Edits to an antibody Fv against a cupin barrel protein

The target was a Cupin 2 conserved barrel domain-containing protein from the Patescibacteria group, possibly a single domain of it. All structures and binding outcomes below were computed, and none was measured.

Target sequence: MKLHKKFNHDLPGVHVWGERGEVDIRINFGTFRAGEVFHPDPKHYHNDRTTYFCVLDGMLIVEVEGKEIIVNQDAMLEVSSMEVYRTIGVGGQGCIFVVIGSHNKPSRIVVEN

Starting Fv, heavy and light chains: VH: EVQLQQSGPELVKPGASVKMSCKASGYTFTSYDIHWVKQKPGQGLEWIGYIDPKNGNTKYNEKFKGKATLTSDKSSSTAYMELSSLTSEDSAVYYCARRQSFEYWGQGTLVTVSA VL: DIVMTQSPATLSVTPGDRVSLSCRASQSVGNYLHWYRQKSHESPRLLIKYVDVRLSGIPSRFSGSGSGSDFTLSINSVEPEDVGVYYCQNSDNDTSTFGSGTKLEIK

Residues are numbered sequentially along each chain, without an antibody numbering scheme. The target site combined charged residues (K43, E63, E65, K67, E68), hydrophobic residues (M59, I61, I69, I70) and loop glycines (G66, G91, G92). Each trial edited the incumbent, the best design at that point, and was compared with it.

Trial 1. Heavy-chain Y32P and S101T were made together. Y32 had hydrogen-bonded to target K43 and E63 and rested against E63 and G66, while S101 had hydrogen-bonded to target E68. The predicted outcome for binding was a decline, and the starting design remained the incumbent. P32 only grazed G66, T101 only grazed E68, and heavy-chain S31 lost its hydrogen bond to K43. Proline lacks tyrosine's reach and hydroxyl, and threonine's extra methyl may have hindered the approach to E68.

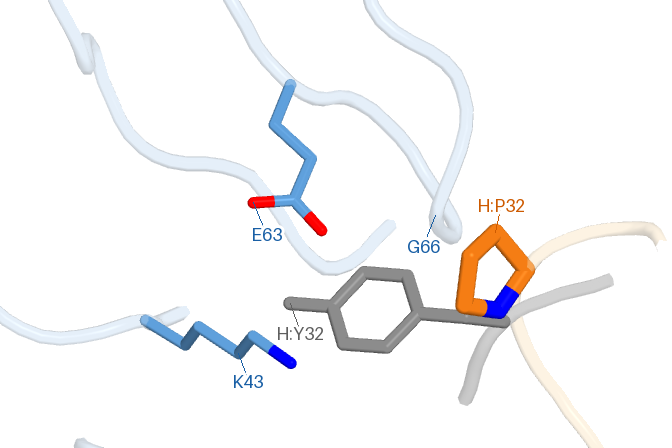
Heavy-chain Y32P beside target K43, E63 and G66, with the old side chain in gray, the new one in orange and target residues in blue. Here and below, any dashes link polar atoms that lie close in one sampled model; the discussion ignores those that don't recur across predictions.

Trial 2. Heavy-chain Y32D replaced the same tyrosine, and light-chain N31R replaced a residue lying against target M59. This variant was predicted to come out far behind the incumbent and was dropped. It could not be placed reliably on the target, so its contacts were unknown. A plausible cause was that aspartate removed the ring and put a negative charge near target E63.

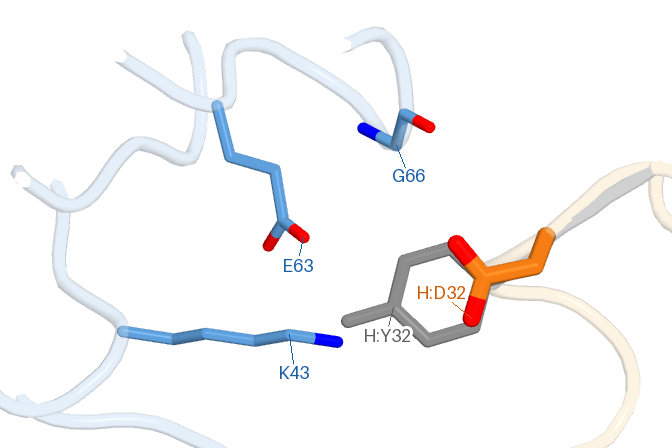
Heavy-chain Y32D, overlaid on the incumbent's pose, with target K43, E63 and G66.

Trial 3. Heavy-chain Q100L was paired with light-chain Y50V. Q100 had hydrogen-bonded to the backbone of target E68; Y50 had covered target M59, I61, E68 and I70 and hydrogen-bonded to E68. Predicted binding deteriorated sharply, and neither edit was kept. No dependable binding geometry emerged. Valine was probably too small to cover that largely hydrophobic patch, and leucine's side chain cannot form hydrogen bonds.

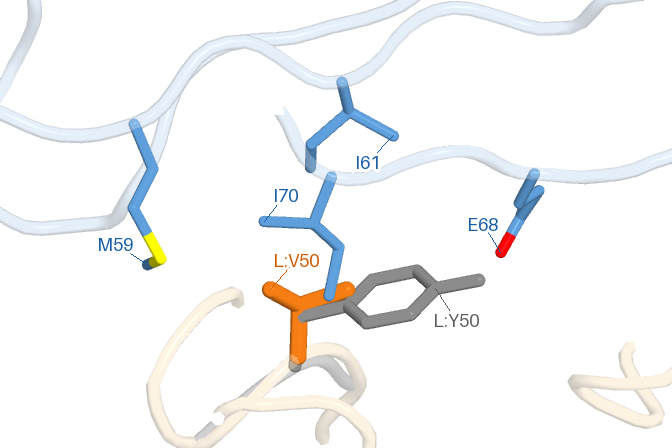
Light-chain Y50V with target M59, I61, E68 and I70.

Trial 4. Heavy-chain Y32W, D33E and R99Y were combined with light-chain Y32L. Beside heavy-chain Y32, D33 had formed a salt bridge with target K67, and R99 had bridged to target E63 and E68. Light-chain Y32 had lain against target I70 and hydrogen-bonded to its backbone. Modelling suggested that the set greatly loosened binding, and it was discarded. The pose was uncertain. Added bulk may have crowded the charged part of the site, but no edit could be singled out.

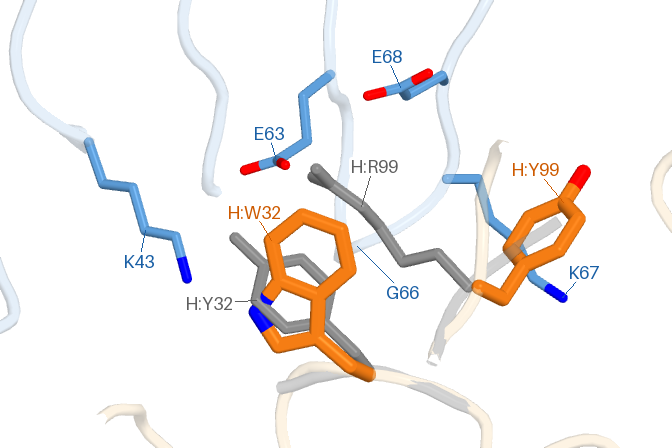
Heavy-chain Y32W and R99Y, overlaid on the incumbent's pose, with target K43, E63, G66, K67 and E68.

Trial 5. Heavy-chain S31L and D33S altered the residues that had hydrogen-bonded to target K43 and formed a salt bridge with target K67, respectively. The variant was expected to bind far less avidly than the incumbent, which stood. Its position on the target was unresolved. Leucine offers a lysine no polar partner and serine offers no countercharge, which may explain the loss.

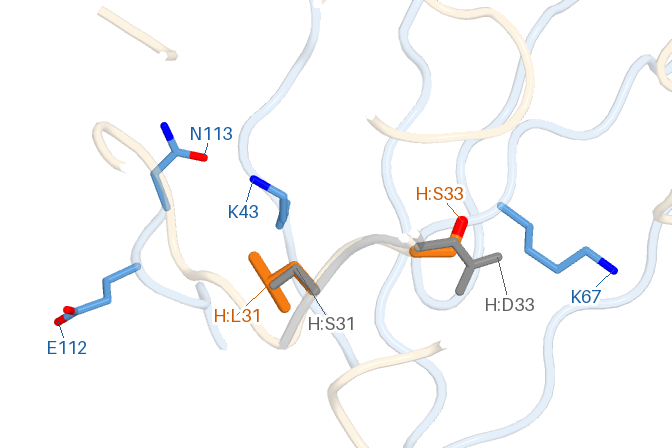
Heavy-chain S31L and D33S with target K43, K67, E112 and N113.

Trial 6. The edits were heavy-chain T28Y, Y50W and S101Y, with light-chain D52H. T28 and Y50 had only brushed target E112 and K67, respectively; S101 had hydrogen-bonded to target E68, and D52 to the backbone of target G92. Introducing them gave much looser predicted binding, so none went forward. The model found no trustworthy pose. Every edit enlarged a side chain, and the rings may not have fitted where small polar residues had sat.

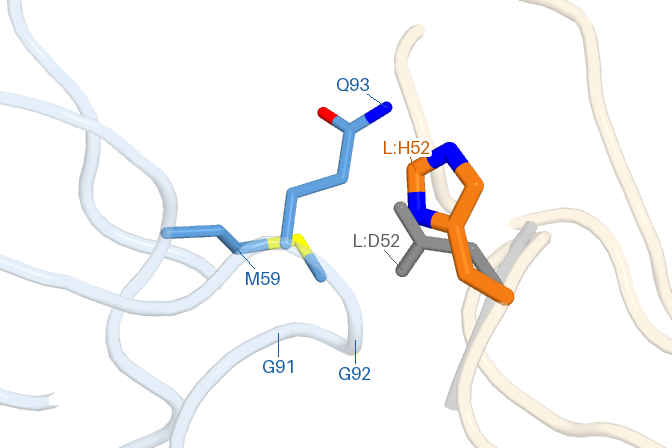
Light-chain D52H with target M59, G91, G92 and Q93.

Trial 7. Light-chain Y32S and Y50L removed the aromatic rings that had met target I70, with Y50 also spanning target M59, I61 and E68. The predicted outcome was a steep decline, and the incumbent was retained. The complex was too uncertain to show contacts. As with valine in trial 3, an aliphatic residue at light-chain position 50 may have been a poor substitute for a broad, flat ring.

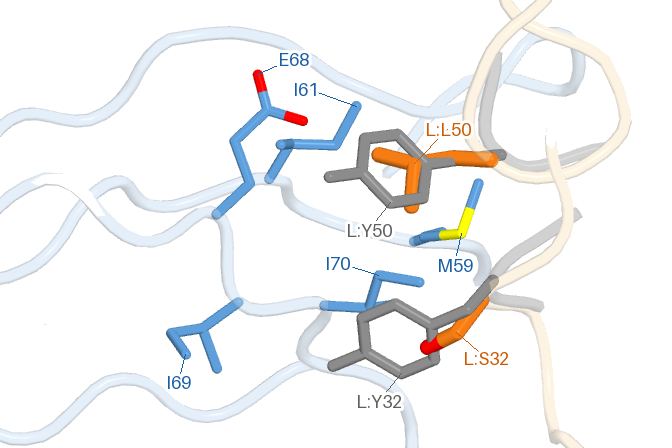
Light-chain Y50L and Y32S with target M59, I61, E68, I69 and I70.

Trial 8. Light-chain V53G and D94E were tested. V53 had rested on target G91, and D94 had formed a salt bridge with target K67. The pair was predicted to fall behind the incumbent and was set aside. G53 made only marginal contact with target G92, and E94 had no stable partner despite keeping the charge. Light-chain N93 came to rest against K67, while light-chain Y32 lost its hydrogen bond to the target I70 backbone. Removing valine probably cost packing against the glycine loop, although its share was not isolated.

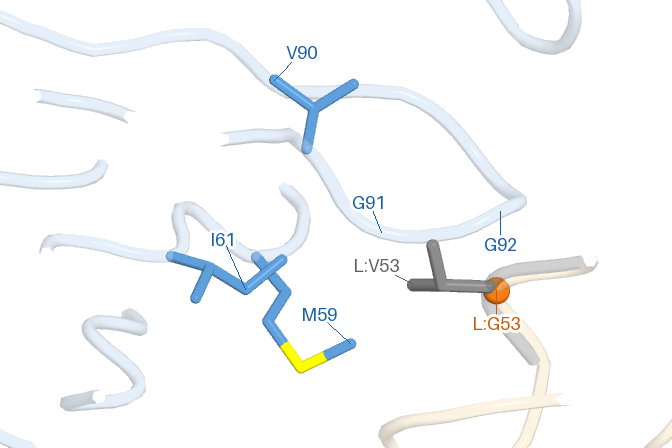
Light-chain V53G with target M59, I61, V90, G91 and G92.

Trial 9. Light-chain D52Y and V53T changed the neighbours that had hydrogen-bonded to the target G92 backbone and leaned on target G91. Computed binding deteriorated greatly, and both edits were rejected. No reliable arrangement of the complex was obtained. Tyrosine may have been too large so close to the target backbone, and threonine made a nonpolar contact partly polar.

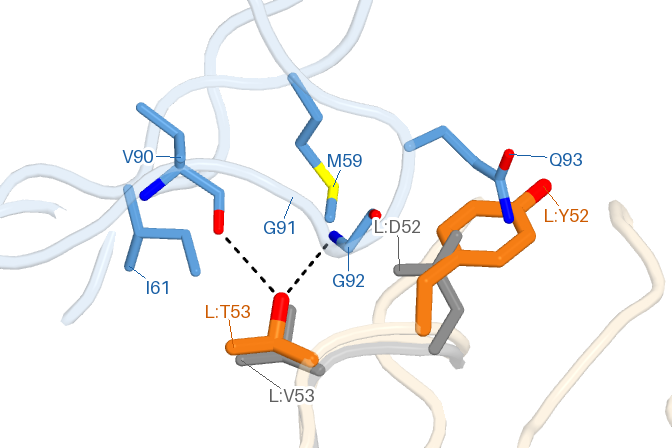
Light-chain V53T and D52Y with target M59, I61, V90, G91, G92 and Q93.

Trial 10. Light-chain D52N and V53I made more conservative changes at the same contacts with target G92 and G91. The model suggested much looser binding, and the incumbent was unchanged. The pose was again doubtful. Asparagine keeps aspartate's size without its charge, and isoleucine adds only one carbon to valine, so the loop appeared to demand a close match in charge, shape or both.

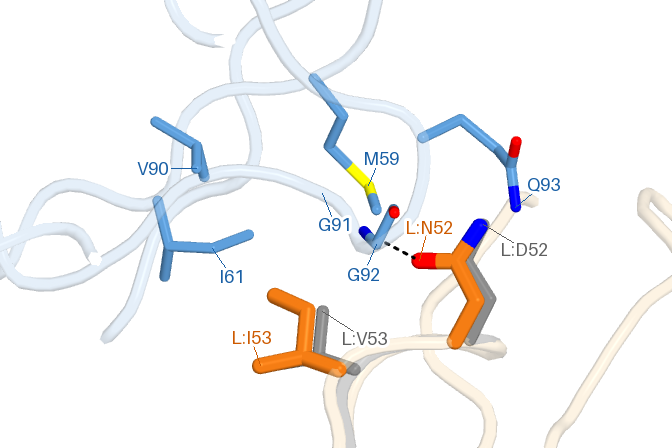
Light-chain V53I and D52N with target M59, I61, V90, G91, G92 and Q93.

Trial 11. Heavy-chain D33Y, K54F and S101Y were combined with light-chain N31Q. D33 and K54 had formed salt bridges with target K67 and E65, respectively, S101 had hydrogen-bonded to target E68, and N31 had touched target M59. The variant was expected to bind far less avidly and was not kept. It had no well-defined pose. Replacing complementary charges and a small hydroxyl with aromatic rings probably suited this charged surface poorly.

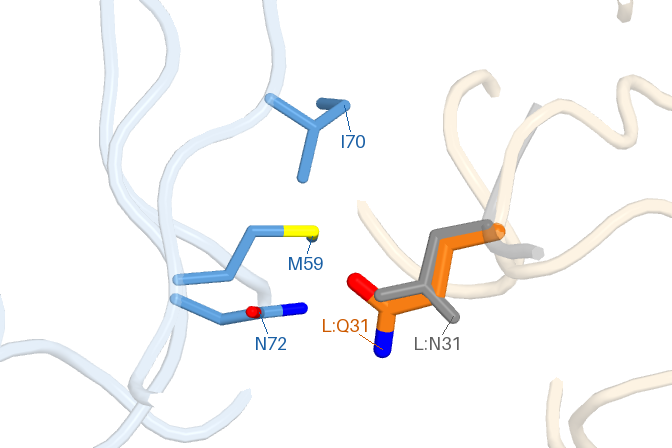
Light-chain N31Q, overlaid on the incumbent's pose, with target M59, I70 and N72.

Trial 12. Light-chain Y50F removed the hydroxyl that had hydrogen-bonded to target E68, and light-chain S91A changed a residue with no consistent target contact. Together they gave tighter predicted binding, and the variant became the incumbent. F50 still covered target M59, I61, E68 and I70, while A91 remained out of contact. Light-chain N93 settled against target K67, but the heavy-chain S31 hydrogen bond to target K43 and the light-chain D94 salt bridge to K67 were lost. The ring thus seemed to matter more than its hydroxyl. Phenylalanine may have better suited the hydrophobic patch, although an indirect effect of S91A was equally possible.

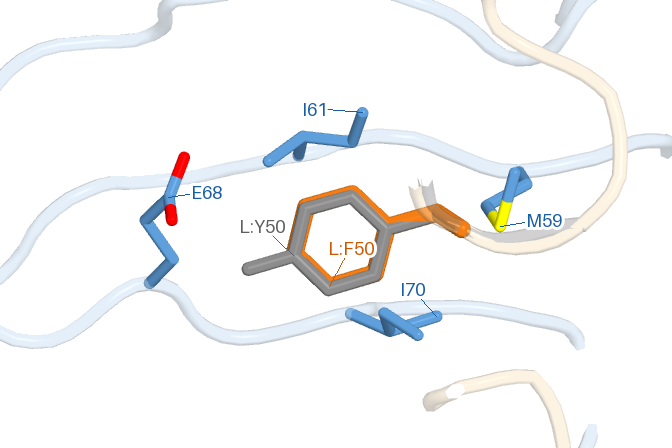
Light-chain Y50F with target M59, I61, E68 and I70.

Trial 13. Heavy-chain Q100N was made with light-chain N31K, Y32K and N93L. Q100 and N93 had each hydrogen-bonded to the target E68 backbone, with N93 also against target K67. N31 had touched target M59, and Y32 had rested on target I70 and bonded to its backbone. The predicted outcome was an improvement, and all these edits were carried forward. N100 kept the backbone bond and added packing on E68, as did light-chain K49. K31 and L93 stayed against M59 and K67, respectively, whereas K32 only skimmed I70. The shorter amide may have allowed a closer fit around E68, and the lysines may have complemented the acidic site, though neither formed a salt bridge. No edit's contribution was isolated.

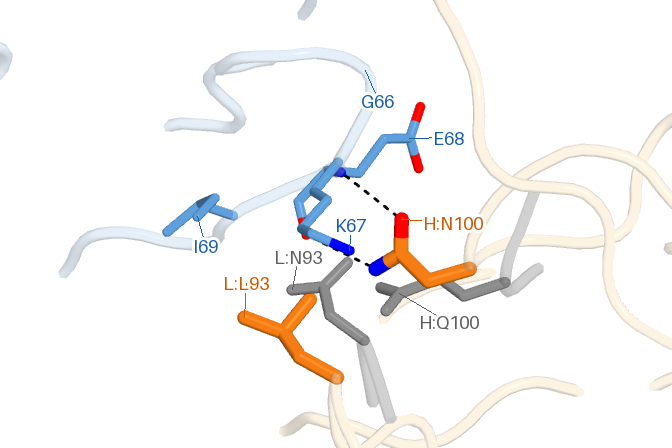
Light-chain N93L and heavy-chain Q100N with target G66, K67, E68 and I69.

Trial 14. Heavy-chain R99G was paired with light-chain V29I. R99 had formed salt bridges with target E63 and E68 and packed against E68, but had also lain near the positively charged target R86. V29 had made no lasting target contact. The variant was predicted to come out ahead and became the incumbent. G99 only brushed target G66, and I29 remained out of contact, so new contacts did not explain the gain. Relief of repulsion from R86, or of crowding, may have outweighed the lost salt bridges; crowding would also fit the result with tyrosine in trial 4. V29I may have helped by shaping its own loop.

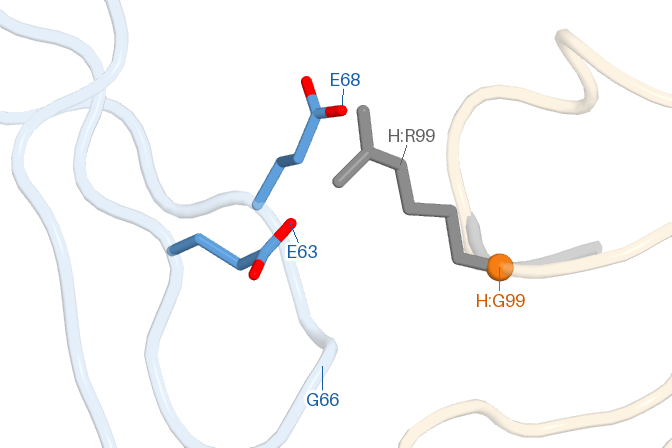
Heavy-chain R99G with target E63, G66 and E68.

Trial 15. Heavy-chain S31T and K54H were combined with light-chain F50M and D52L. S31 had only grazed target K43, E65 and G66, and K54 had formed a salt bridge with target E65. F50 had covered target M59, I61, E68 and I70, while D52 had lain against target G92 and bonded to its backbone. Predicted binding deteriorated sharply, and the edits were dropped. No credible pose resulted. Mostly neutral histidine, flexible methionine and nonpolar leucine probably could not replace the charge, ring and hydrogen-bond acceptor they displaced.

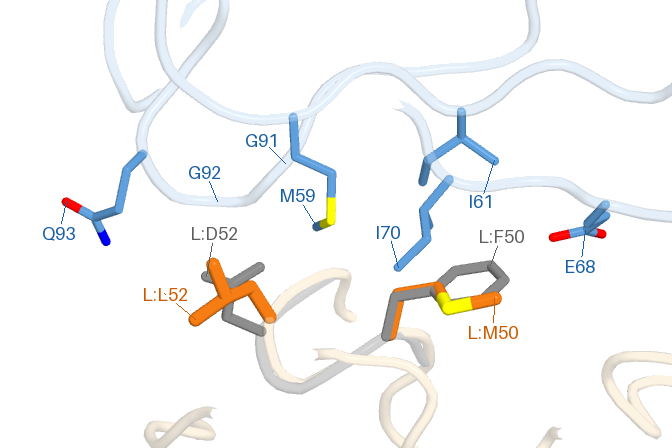
Light-chain F50M and D52L, overlaid on the incumbent's pose, with target M59, I61, E68, I70, G91, G92 and Q93.

Trial 16. Heavy-chain Y32R and N100D were combined with light-chain F50M and L93Y. Y32 had contacted target K43, E63 and G66, and N100 had lain against target K67 and E68 while bonding to the E68 backbone. F50 had covered the hydrophobic patch, and L93 by then rested on target I69. Modelling suggested far looser binding, and the incumbent stood. The variant could not be positioned with confidence. Aspartate may have been repelled by E68 and arginine by K43, and the light-chain F50 ring was again missing.

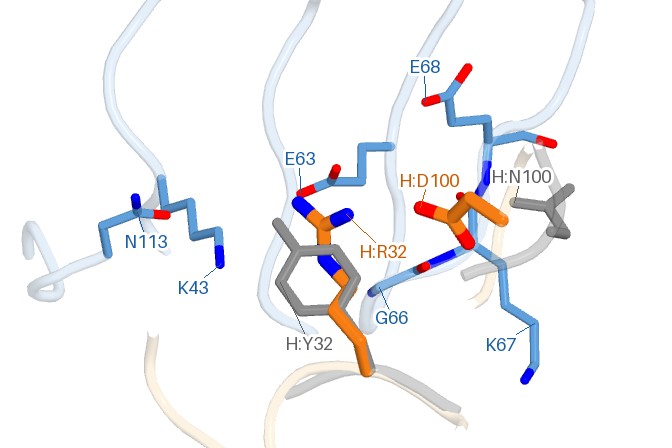
Heavy-chain Y32R and N100D, overlaid on the incumbent's pose, with target K43, E63, G66, K67, E68 and N113.

The best design was that of trial 14. It carried heavy-chain R99G and Q100N and light-chain V29I, N31K, Y32K, Y50F, S91A and N93L. Its interface was modelled with confidence, and its predicted binding was far better than that of the start.

Final Fv: VH: EVQLQQSGPELVKPGASVKMSCKASGYTFTSYDIHWVKQKPGQGLEWIGYIDPKNGNTKYNEKFKGKATLTSDKSSSTAYMELSSLTSEDSAVYYCARGNSFEYWGQGTLVTVSA VL: DIVMTQSPATLSVTPGDRVSLSCRASQSIGKKLHWYRQKSHESPRLLIKFVDVRLSGIPSRFSGSGSGSDFTLSINSVEPEDVGVYYCQNADLDTSTFGSGTKLEIK

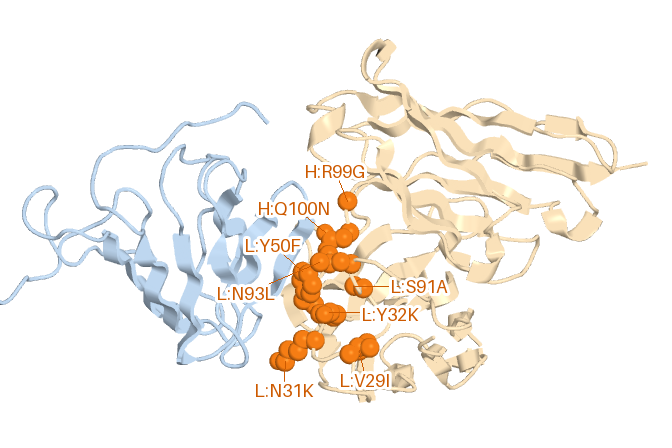
The whole final complex, with the target in pale blue, the binder in pale orange and side chains that differ from the start as orange spheres.

Because edits always came in groups, the preferences at single positions remain inferences. On the hydrophobic side of the site, the predictions favored an aromatic ring at light-chain position 50, with phenylalanine covering target M59, I61 and I70. Light-chain K31 lay on target M59 and L93 on target I69. The target's glycine loop was best served by light-chain D52 bonding to the G92 backbone and V53 resting on G91 and I61.

On the charged side, the predictions favored heavy-chain Y32 against target K43, E63 and G66, with heavy-chain D33 and K54 as countercharges to target K67 and E65. Target E68 was held by light-chain K49, the small hydroxyl of heavy-chain S101 and the neutral amide of heavy-chain N100. Heavy-chain T28 added hydrogen bonds to the backbone of target N113.

The predictions disfavored variants with aliphatic residues at light-chain position 50, any tested replacement of light-chain D52 or V53 or of heavy-chain Y32, D33 or K54, and larger side chains at heavy-chain position 101. Some salt bridges were dispensable: the best design did without those of light-chain D94 and heavy-chain R99, and had glycine in place of the arginine that had sat near target R86.